How does a small protein hold a surface that mixes greasy side chains, charges and exposed backbone, when every polar group it covers must give up water? That is the problem posed by this site on the allosteric (dimerisation) domain of a mycobacterial 2-isopropylmalate synthase, LeuA.

Target: MPYLASTTPPPSTLVDAALPRGLRDRTAGMSWEAVLAAHGPTVGPLRLSGWKSSEPRHQGRRPWLGHRKFQATLAIGDLICNASVAAGGPVAALTEMLYEHGFPVEMLEFHQRDAGTQTVTFVHGSNGLRDEWAVGWDSDATQSALRAVVACANRVCA

Starting binder, a 64-residue minibinder: MIKKLKKKLKKLFRSPFSEGDMLFFYDRKNKVSVMIYKDGTVEASAKTEAIEKLLEKIIEEAKK

This is the structural model for those sequences.
Amino acid sequence: MPYLASTTPPPSTLVDAALPRGLRDRTAGMSWEAVLAAHGPTVGPLRLSGWKSSEPRHQGRRPWLGHRKFQATLAIGDLICNASVAAGGPVAALTEMLYEHGFPVEMLEFHQRDAGTQTVTFVHGSNGLRDEWAVGWDSDATQSALRAVVACANRVCA
Amino acid sequence: MIKKLKKKLKKLFRSPFSEGDMLFFYDRKNKVSVMIYKDGTVEASAKTEAIEKLLEKIIEEAKK
């Protein structure tokens, strides 16, 4: 289960030009390590501990159009919750689950970069009062995005 | 919903984002989502077939 966050940050040599403009503007003068520490995985009430998707076959006119079932185990403080939604993809699924569980964050921008064997995801999210950037990483691009979304939700709703 | 999606699509295909930029659009009321990955792969869904047809039209038009 690749839900464990890597404690090893991605290599800095690949990323100076790679920061999204909005994040770069907020982190001018910071080292790559400092950006990851400030915007990376953080301690917060929300943790994602289980993730599962079904693989429905689309028989309509577009393979990219439709939905499939997603299931997750969310930890919210001391509570363990099982969530299930139908969605077009994993990020949409997690966003809906988070809305349903008290983390109503609109994910405004996504950016992904390769950093050696890992994928780094930057996300900009807002709840209408606060907006935050967050960063996640994993060798799997989907898990990288999900980790970034969780980090963003914790930062926006902190 | 339609104006926000078209604006994001225009930004993705015209704006000088760096390589690796993606589009994510989510409208909870209509259960509409669109994800376009950096390689051009699309994942989209909507609550009804009518909205799905509208999404298809909007996305294909933006690619022109």

Every structure and binding outcome here comes from computation, not measurement. Each mutant is compared with the parent, the best design so far, and replacements always refer to the binder.

Problem: Could you tell me whether p.Met35His with p.Glu52His loses or gains affinity?

Solution: It loses predicted affinity. Met35, on the binder's second strand, rests against target Val91. Histidine adds hydrogen bonds to the backbone of target Val91 and Ala92, while helix position 52 still touches target Leu65. However, the pose shifts and some packing on target Trp64 disappears, which may outweigh the new bonds.

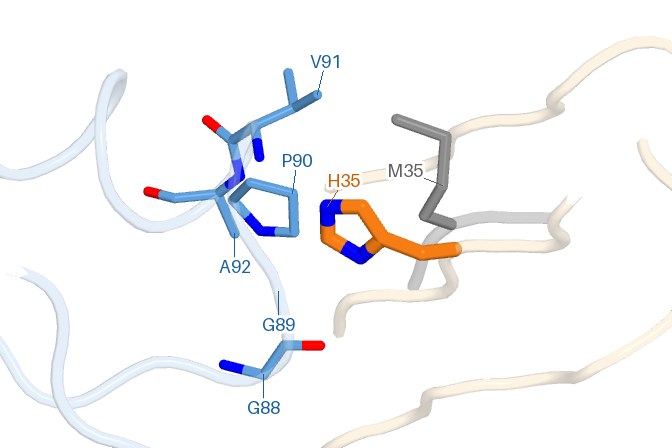
p.Met35His near target Gly89, Pro90, Val91 and Ala92, with the old side chain gray, the new one orange and the target blue. Only one of the repeated predictions is pictured each time, with dashes for its possible hydrogen bonds; only those that persist from model to model count as bonds in the text.

Problem: Would you expect p.Tyr26Phe with p.Met35Gln to help the binder engage?

Solution: No, it should greatly hinder engagement. Tyr26, on the first strand, lies against target Ala92, Thr95 and Tyr99 and hydrogen-bonds to Glu96. Phenylalanine lacks the hydroxyl and hardly reaches the target, while Gln35 only grazes target Val91. Either loss could be responsible.

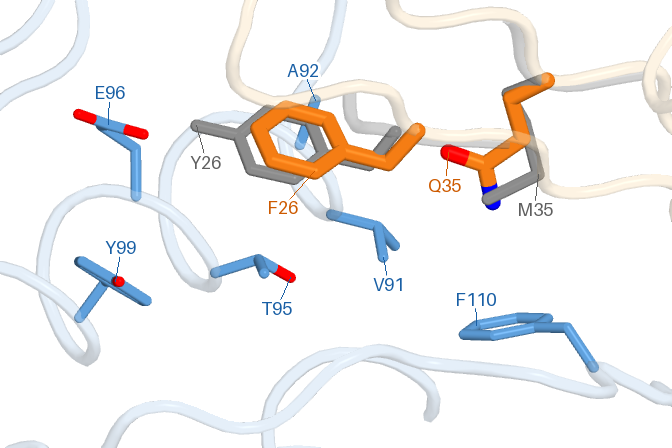
p.Tyr26Phe and p.Met35Gln near target Val91, Ala92, Glu96 and Tyr99.

Problem: Does p.Glu43Lys sacrifice binding strength?

Solution: Yes, predicted strength falls steeply. Glu43, on the third strand, only brushes target Arg68, Pro90 and their neighbours. With lysine, no reliable pose emerges. A positive charge beside that arginine is plausibly unwelcome.

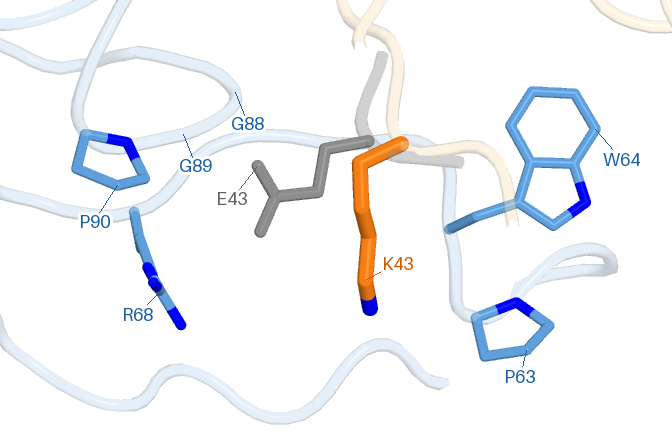
p.Glu43Lys, laid onto the parent's pose, near target Trp64, Arg68 and Pro90.

Problem: How would binding shift with p.Glu43Ile?

Solution: It would likely weaken sharply. Again the binder has no dependable placement. Isoleucine is uncharged, so repulsion cannot explain both results, and greasiness alone seems insufficient here.

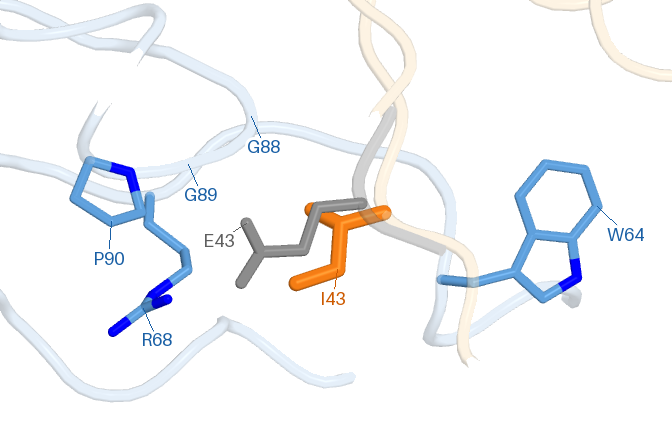
p.Glu43Ile near target Arg68, Gly89 and Pro90.

Problem: Can you tell me how binding shifts, if at all, with p.Tyr26Arg and p.Ala44Ile?

Solution: The prediction hardly shifts. Arg26 trades the ring's contacts for hydrogen bonds to target Thr95 and the Ala92 backbone. On the third strand, Ile44 loses alanine's backbone pairing with target Trp64 and Gly66. Gains and losses may cancel, and the parent stays.

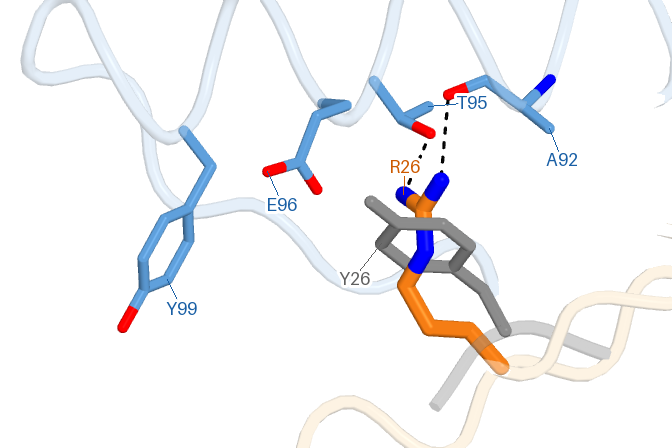
p.Tyr26Arg near target Ala92, Thr95, Glu96 and Tyr99.

Problem: Is p.Phe24Val with p.Lys53Trp likely to make the binder stickier?

Solution: No, it is predicted to be less sticky. Phe24, on the first strand, spans target Val91, Ala92, Met107 and Phe110, whereas the smaller valine keeps only the strand side of that patch. Trp53, in the second helix, removes a like charge beside target Arg61 but finds no lasting contact. Lost hydrophobic coverage is a plausible cause.

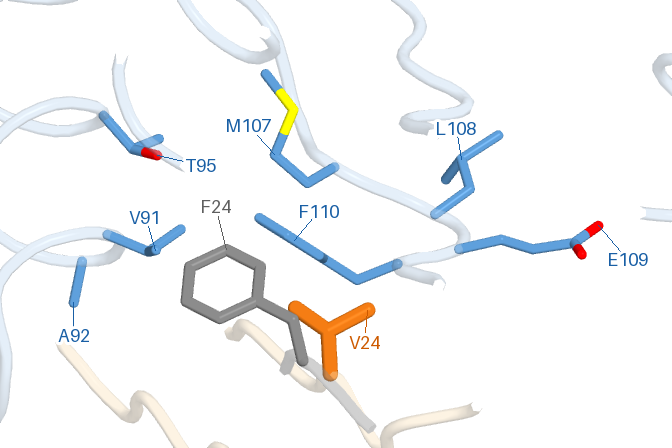
p.Phe24Val near target Val91, Ala92, Met107 and Phe110.

Problem: Does the mutant with p.Met35Glu and p.Glu43Phe lose or gain affinity?

Solution: It gains predicted affinity and becomes the parent. Glu35 hydrogen-bonds to the backbone of target Val91 and Ala92, near the start of a helix, where free amide groups suit a carboxylate. Phe43 settles against target Arg68, Gly89 and Pro90, perhaps because a flat ring fits where lysine and isoleucine do not. Binder Tyr37 also gains packing on target Ala141 and Thr142. The credit is shared.

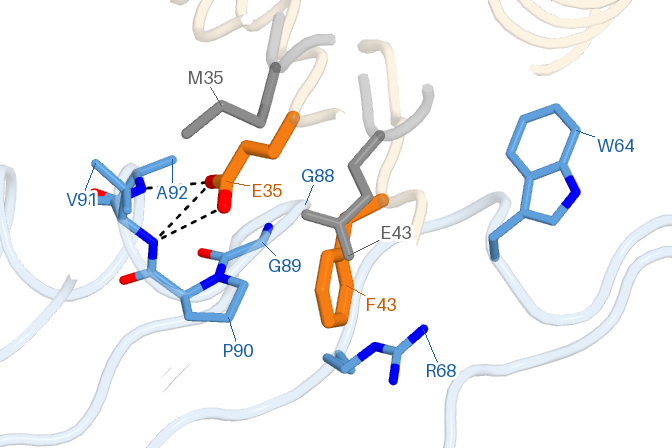
p.Glu43Phe and p.Met35Glu near target Arg68, Pro90, Val91 and Ala92.

Problem: Would you expect p.Glu49Phe with p.Glu60Leu to help engagement?

Solution: No, modelled engagement seems unaffected, and the parent stays. These second-helix glutamates form salt bridges with target Arg61 and Arg62, respectively. The hydrophobic replacements lie against the same arginines, so packing may substitute for charge pairing.

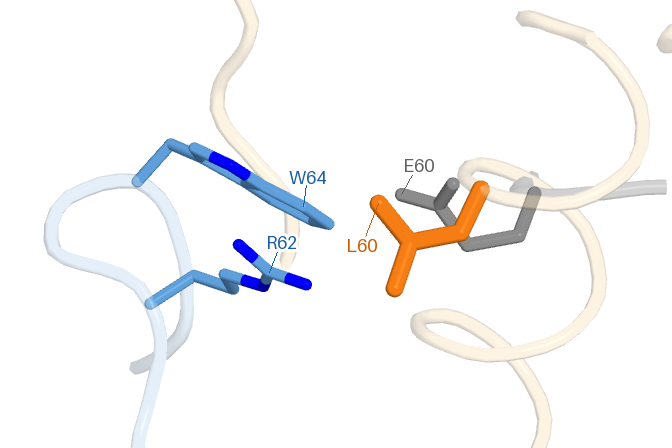
p.Glu60Leu near target Arg62 and Trp64.

Problem: Does p.Val42Ile with p.Ser45Glu sacrifice strength?

Solution: No, predicted strength is preserved, though neither replacement is kept. On the third strand, Ile42 meets target Trp64 as valine does. Glu45 trades serine's contact with target Gly66 for a hydrogen bond to the Gly88 backbone, perhaps offsetting salt bridges lost to target Arg61 and Arg62.

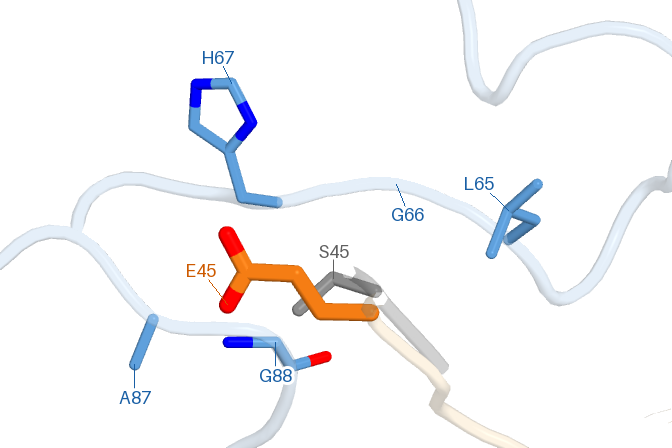
p.Ser45Glu near target Gly66, His67 and Gly88.

Problem: How would binding shift if the binder took on p.Lys38Glu and p.Ser45Pro?

Solution: It would likely weaken greatly. Loop residue Lys38 lies along target Gln112, Arg113 and Asp114. Glutamate keeps only Gln112, possibly repelled by the aspartate. Pro45 loses serine's packing on target Gly66 and His67 and may distort its own strand.

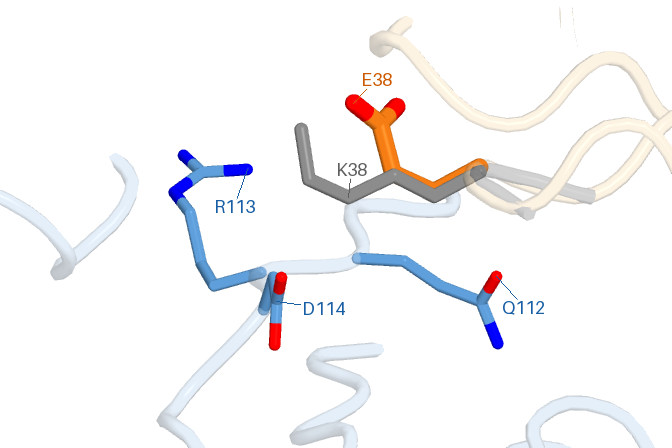
p.Lys38Glu near target Gln112, Arg113 and Asp114.

Problem: Could you say how binding shifts, if at all, with p.Phe17Val?

Solution: It shifts upward in the prediction, giving a new parent. Neither side chain at this loop position touches the target steadily, but binder Glu19 gains backbone pairing with target Leu108 and Phe110. The loop may settle more easily, although that pairing also appears in earlier mutants that bring no gain.

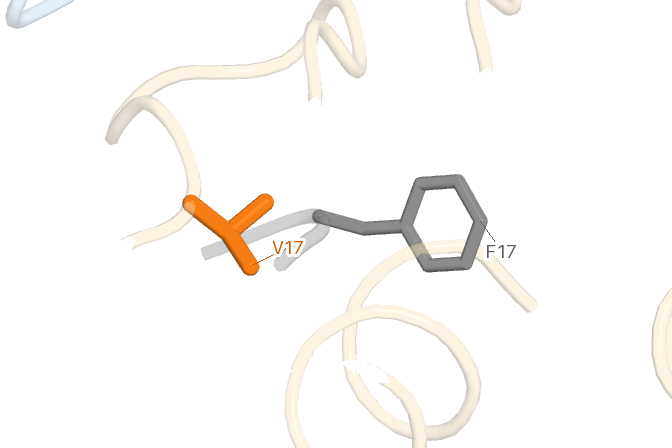
p.Phe17Val, with the old binder laid onto the new pose and no target residue close enough to draw.

Problem: Is p.Ser18Thr with p.Tyr26Lys likely to make the binder stickier?

Solution: Yes, likely stickier, and both replacements carry forward. Loop residue Ser18 only skims the target, whereas threonine, with its extra methyl, nestles against target Met107 and Leu108. Lys26 gives up tyrosine's hydrogen bond to target Glu96 and makes little contact. Thr18 is the more visible explanation, but it is not tested alone.

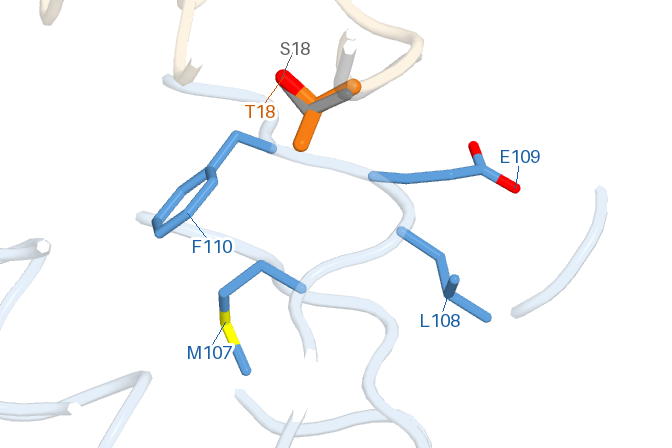
p.Ser18Thr near target Met107 and Leu108.

Problem: Would you tell me whether p.Tyr37Trp loses or gains affinity?

Solution: It loses predicted affinity. Tyr37, on the second strand, fits against target Ala141, Thr142 and Ala145. Tryptophan leaves Ala141 and reaches Pro90 and Val91, while binder Met22 loses its backbone bond to target Phe110. The larger ring seems to crowd its neighbours.

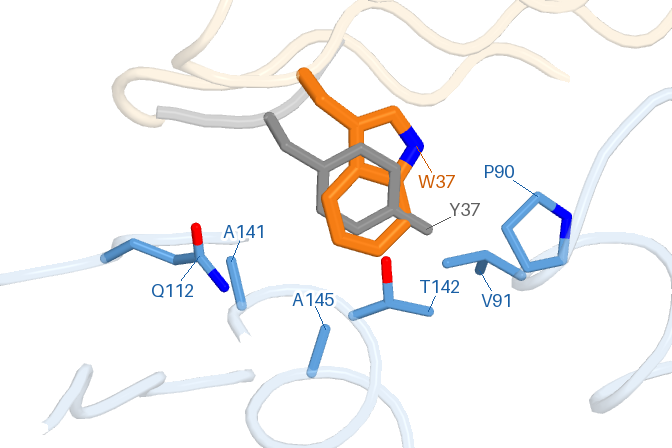
p.Tyr37Trp near target Pro90, Val91, Ala141 and Thr142.

Problem: Should p.Glu19Leu with p.Tyr37Trp help engagement?

Solution: No, it should hinder engagement severely. Trp37 behaves as before, and Leu19 keeps the loop's backbone pairing with target Leu108 and Phe110. The drop exceeds that of tryptophan alone, suggesting a cost for leucine that its contacts do not explain.

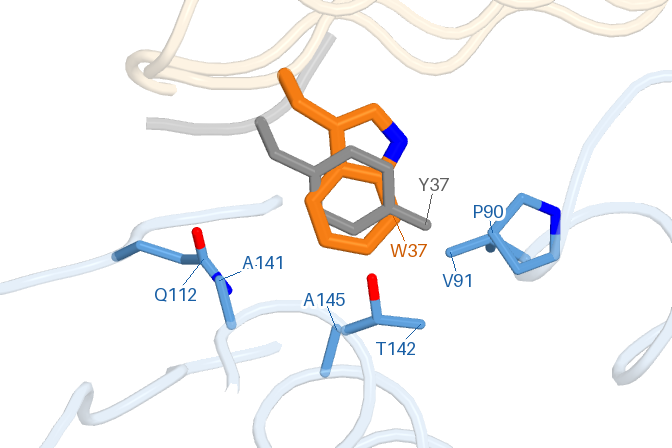
p.Tyr37Trp near target Pro90, Val91, Thr142 and Ala145.

Problem: Does p.Tyr37Trp with p.Val42Ile sacrifice strength?

Solution: Yes, computed strength falls. Ile42 preserves valine's contact with target Trp64, but binder Met22 again loses its bond to target Phe110. Tryptophan remains the likely cause.

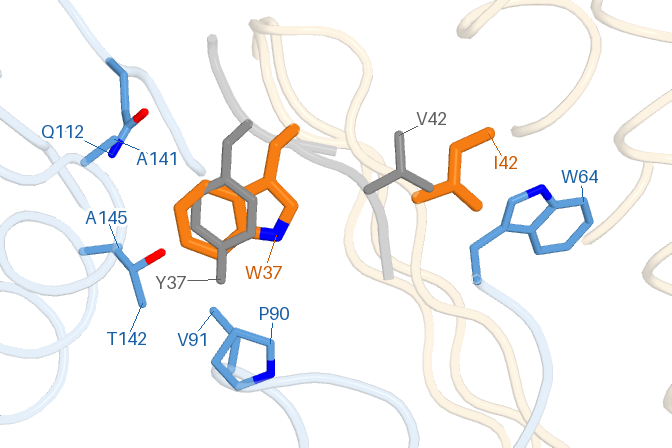
p.Tyr37Trp and p.Val42Ile near target Trp64, Pro90 and Thr142.

Problem: How would binding respond to p.Asp21Glu?

Solution: It would probably weaken. Loop residue Asp21 bonds to the backbone of target Phe110 and Gln112, touches His111 and forms a salt bridge with Arg113. Glutamate retains only the salt bridge, and binder residues 18 and 19 lose contacts too. One extra methylene apparently unsettles the loop.

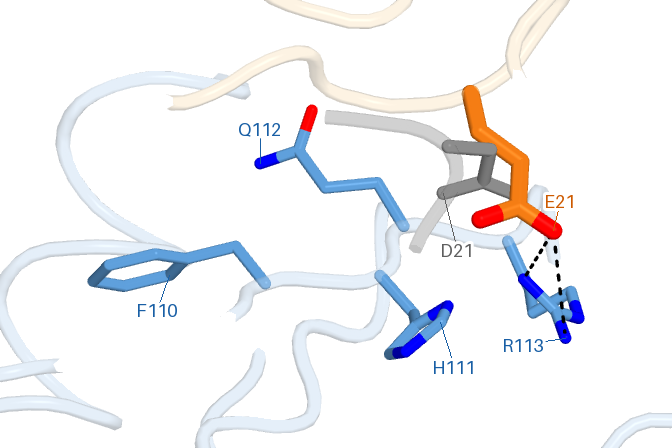
p.Asp21Glu near target Phe110, His111, Gln112 and Arg113.

Problem: Can you say how binding shifts, if at all, with p.Asp21Tyr and p.Asp39Glu?

Solution: It shifts far downward in the model. Tyr21 keeps only the contact with target His111, losing the hydrogen bonds and salt bridge. In another loop, Glu39 loosens aspartate's contact with target Ala141. Both may contribute, but the result fits a need for a short acid at position 21.

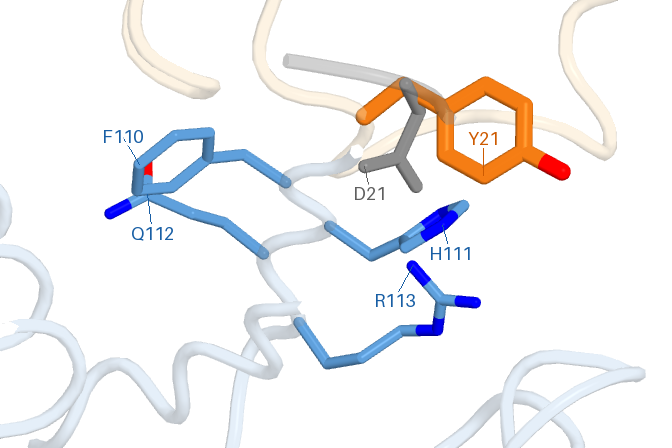
p.Asp21Tyr near target Phe110, His111, Gln112 and Arg113.

Problem: Is p.Glu19Asn likely to make the binder stickier?

Solution: No, predicted binding is about unchanged, and the parent stays. Asparagine keeps the backbone pairing with target Leu108 and Phe110 and the packing on Glu109. Charge seems dispensable here, though the leucine result hints that polarity matters.

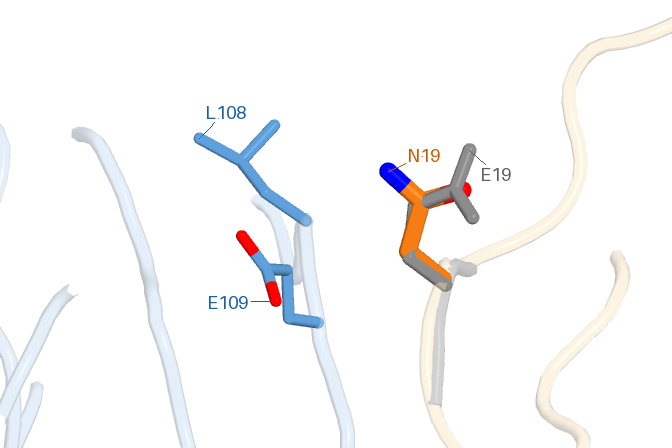
p.Glu19Asn near target Leu108 and Glu109.

The best design carries p.Phe17Val, p.Ser18Thr, p.Tyr26Lys, p.Met35Glu and p.Glu43Phe. It is predicted to bind far better than the start, with a confidently modelled interface.

Final binder: MIKKLKKKLKKLFRSPVTEGDMLFFKDRKNKVSVEIYKDGTVFASAKTEAIEKLLEKIIEEAKK

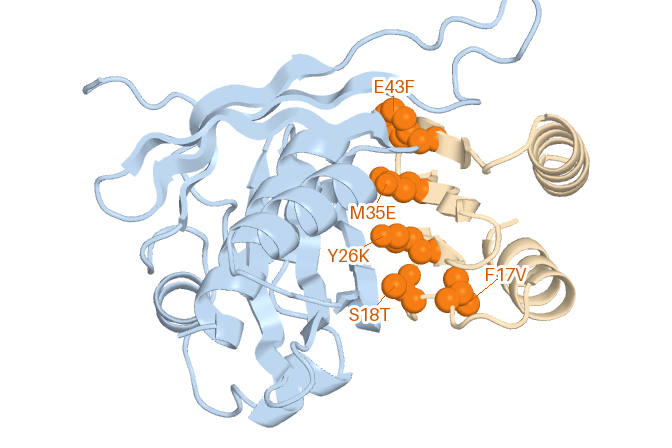
The final complex, with the target pale blue, the binder pale orange and side chains that differ from the start as orange spheres.

The predictions favor a binder loop that pairs its backbone with the target strand around Leu108 and Phe110, with threonine at position 18, a polar residue at 19 and aspartate at 21 beside target Arg113. They favor Phe24 over the target's hydrophobic Val91, Met107 and Phe110, and Tyr37 against target Ala141, Thr142 and Ala145. Glutamate at 35, meeting the target backbone at Val91 and Ala92, is favored together with phenylalanine at 43 against target Arg68 and Pro90. The binder's third strand and second helix enclose target Trp64 and tolerate some variation.

The predictions disfavor tryptophan at binder position 37, a longer side chain at 21, and lysine or isoleucine at 43. On the less certain evidence of paired replacements, they also disfavor leucine at 19, valine at 24, and glutamate at 38 combined with proline at 45.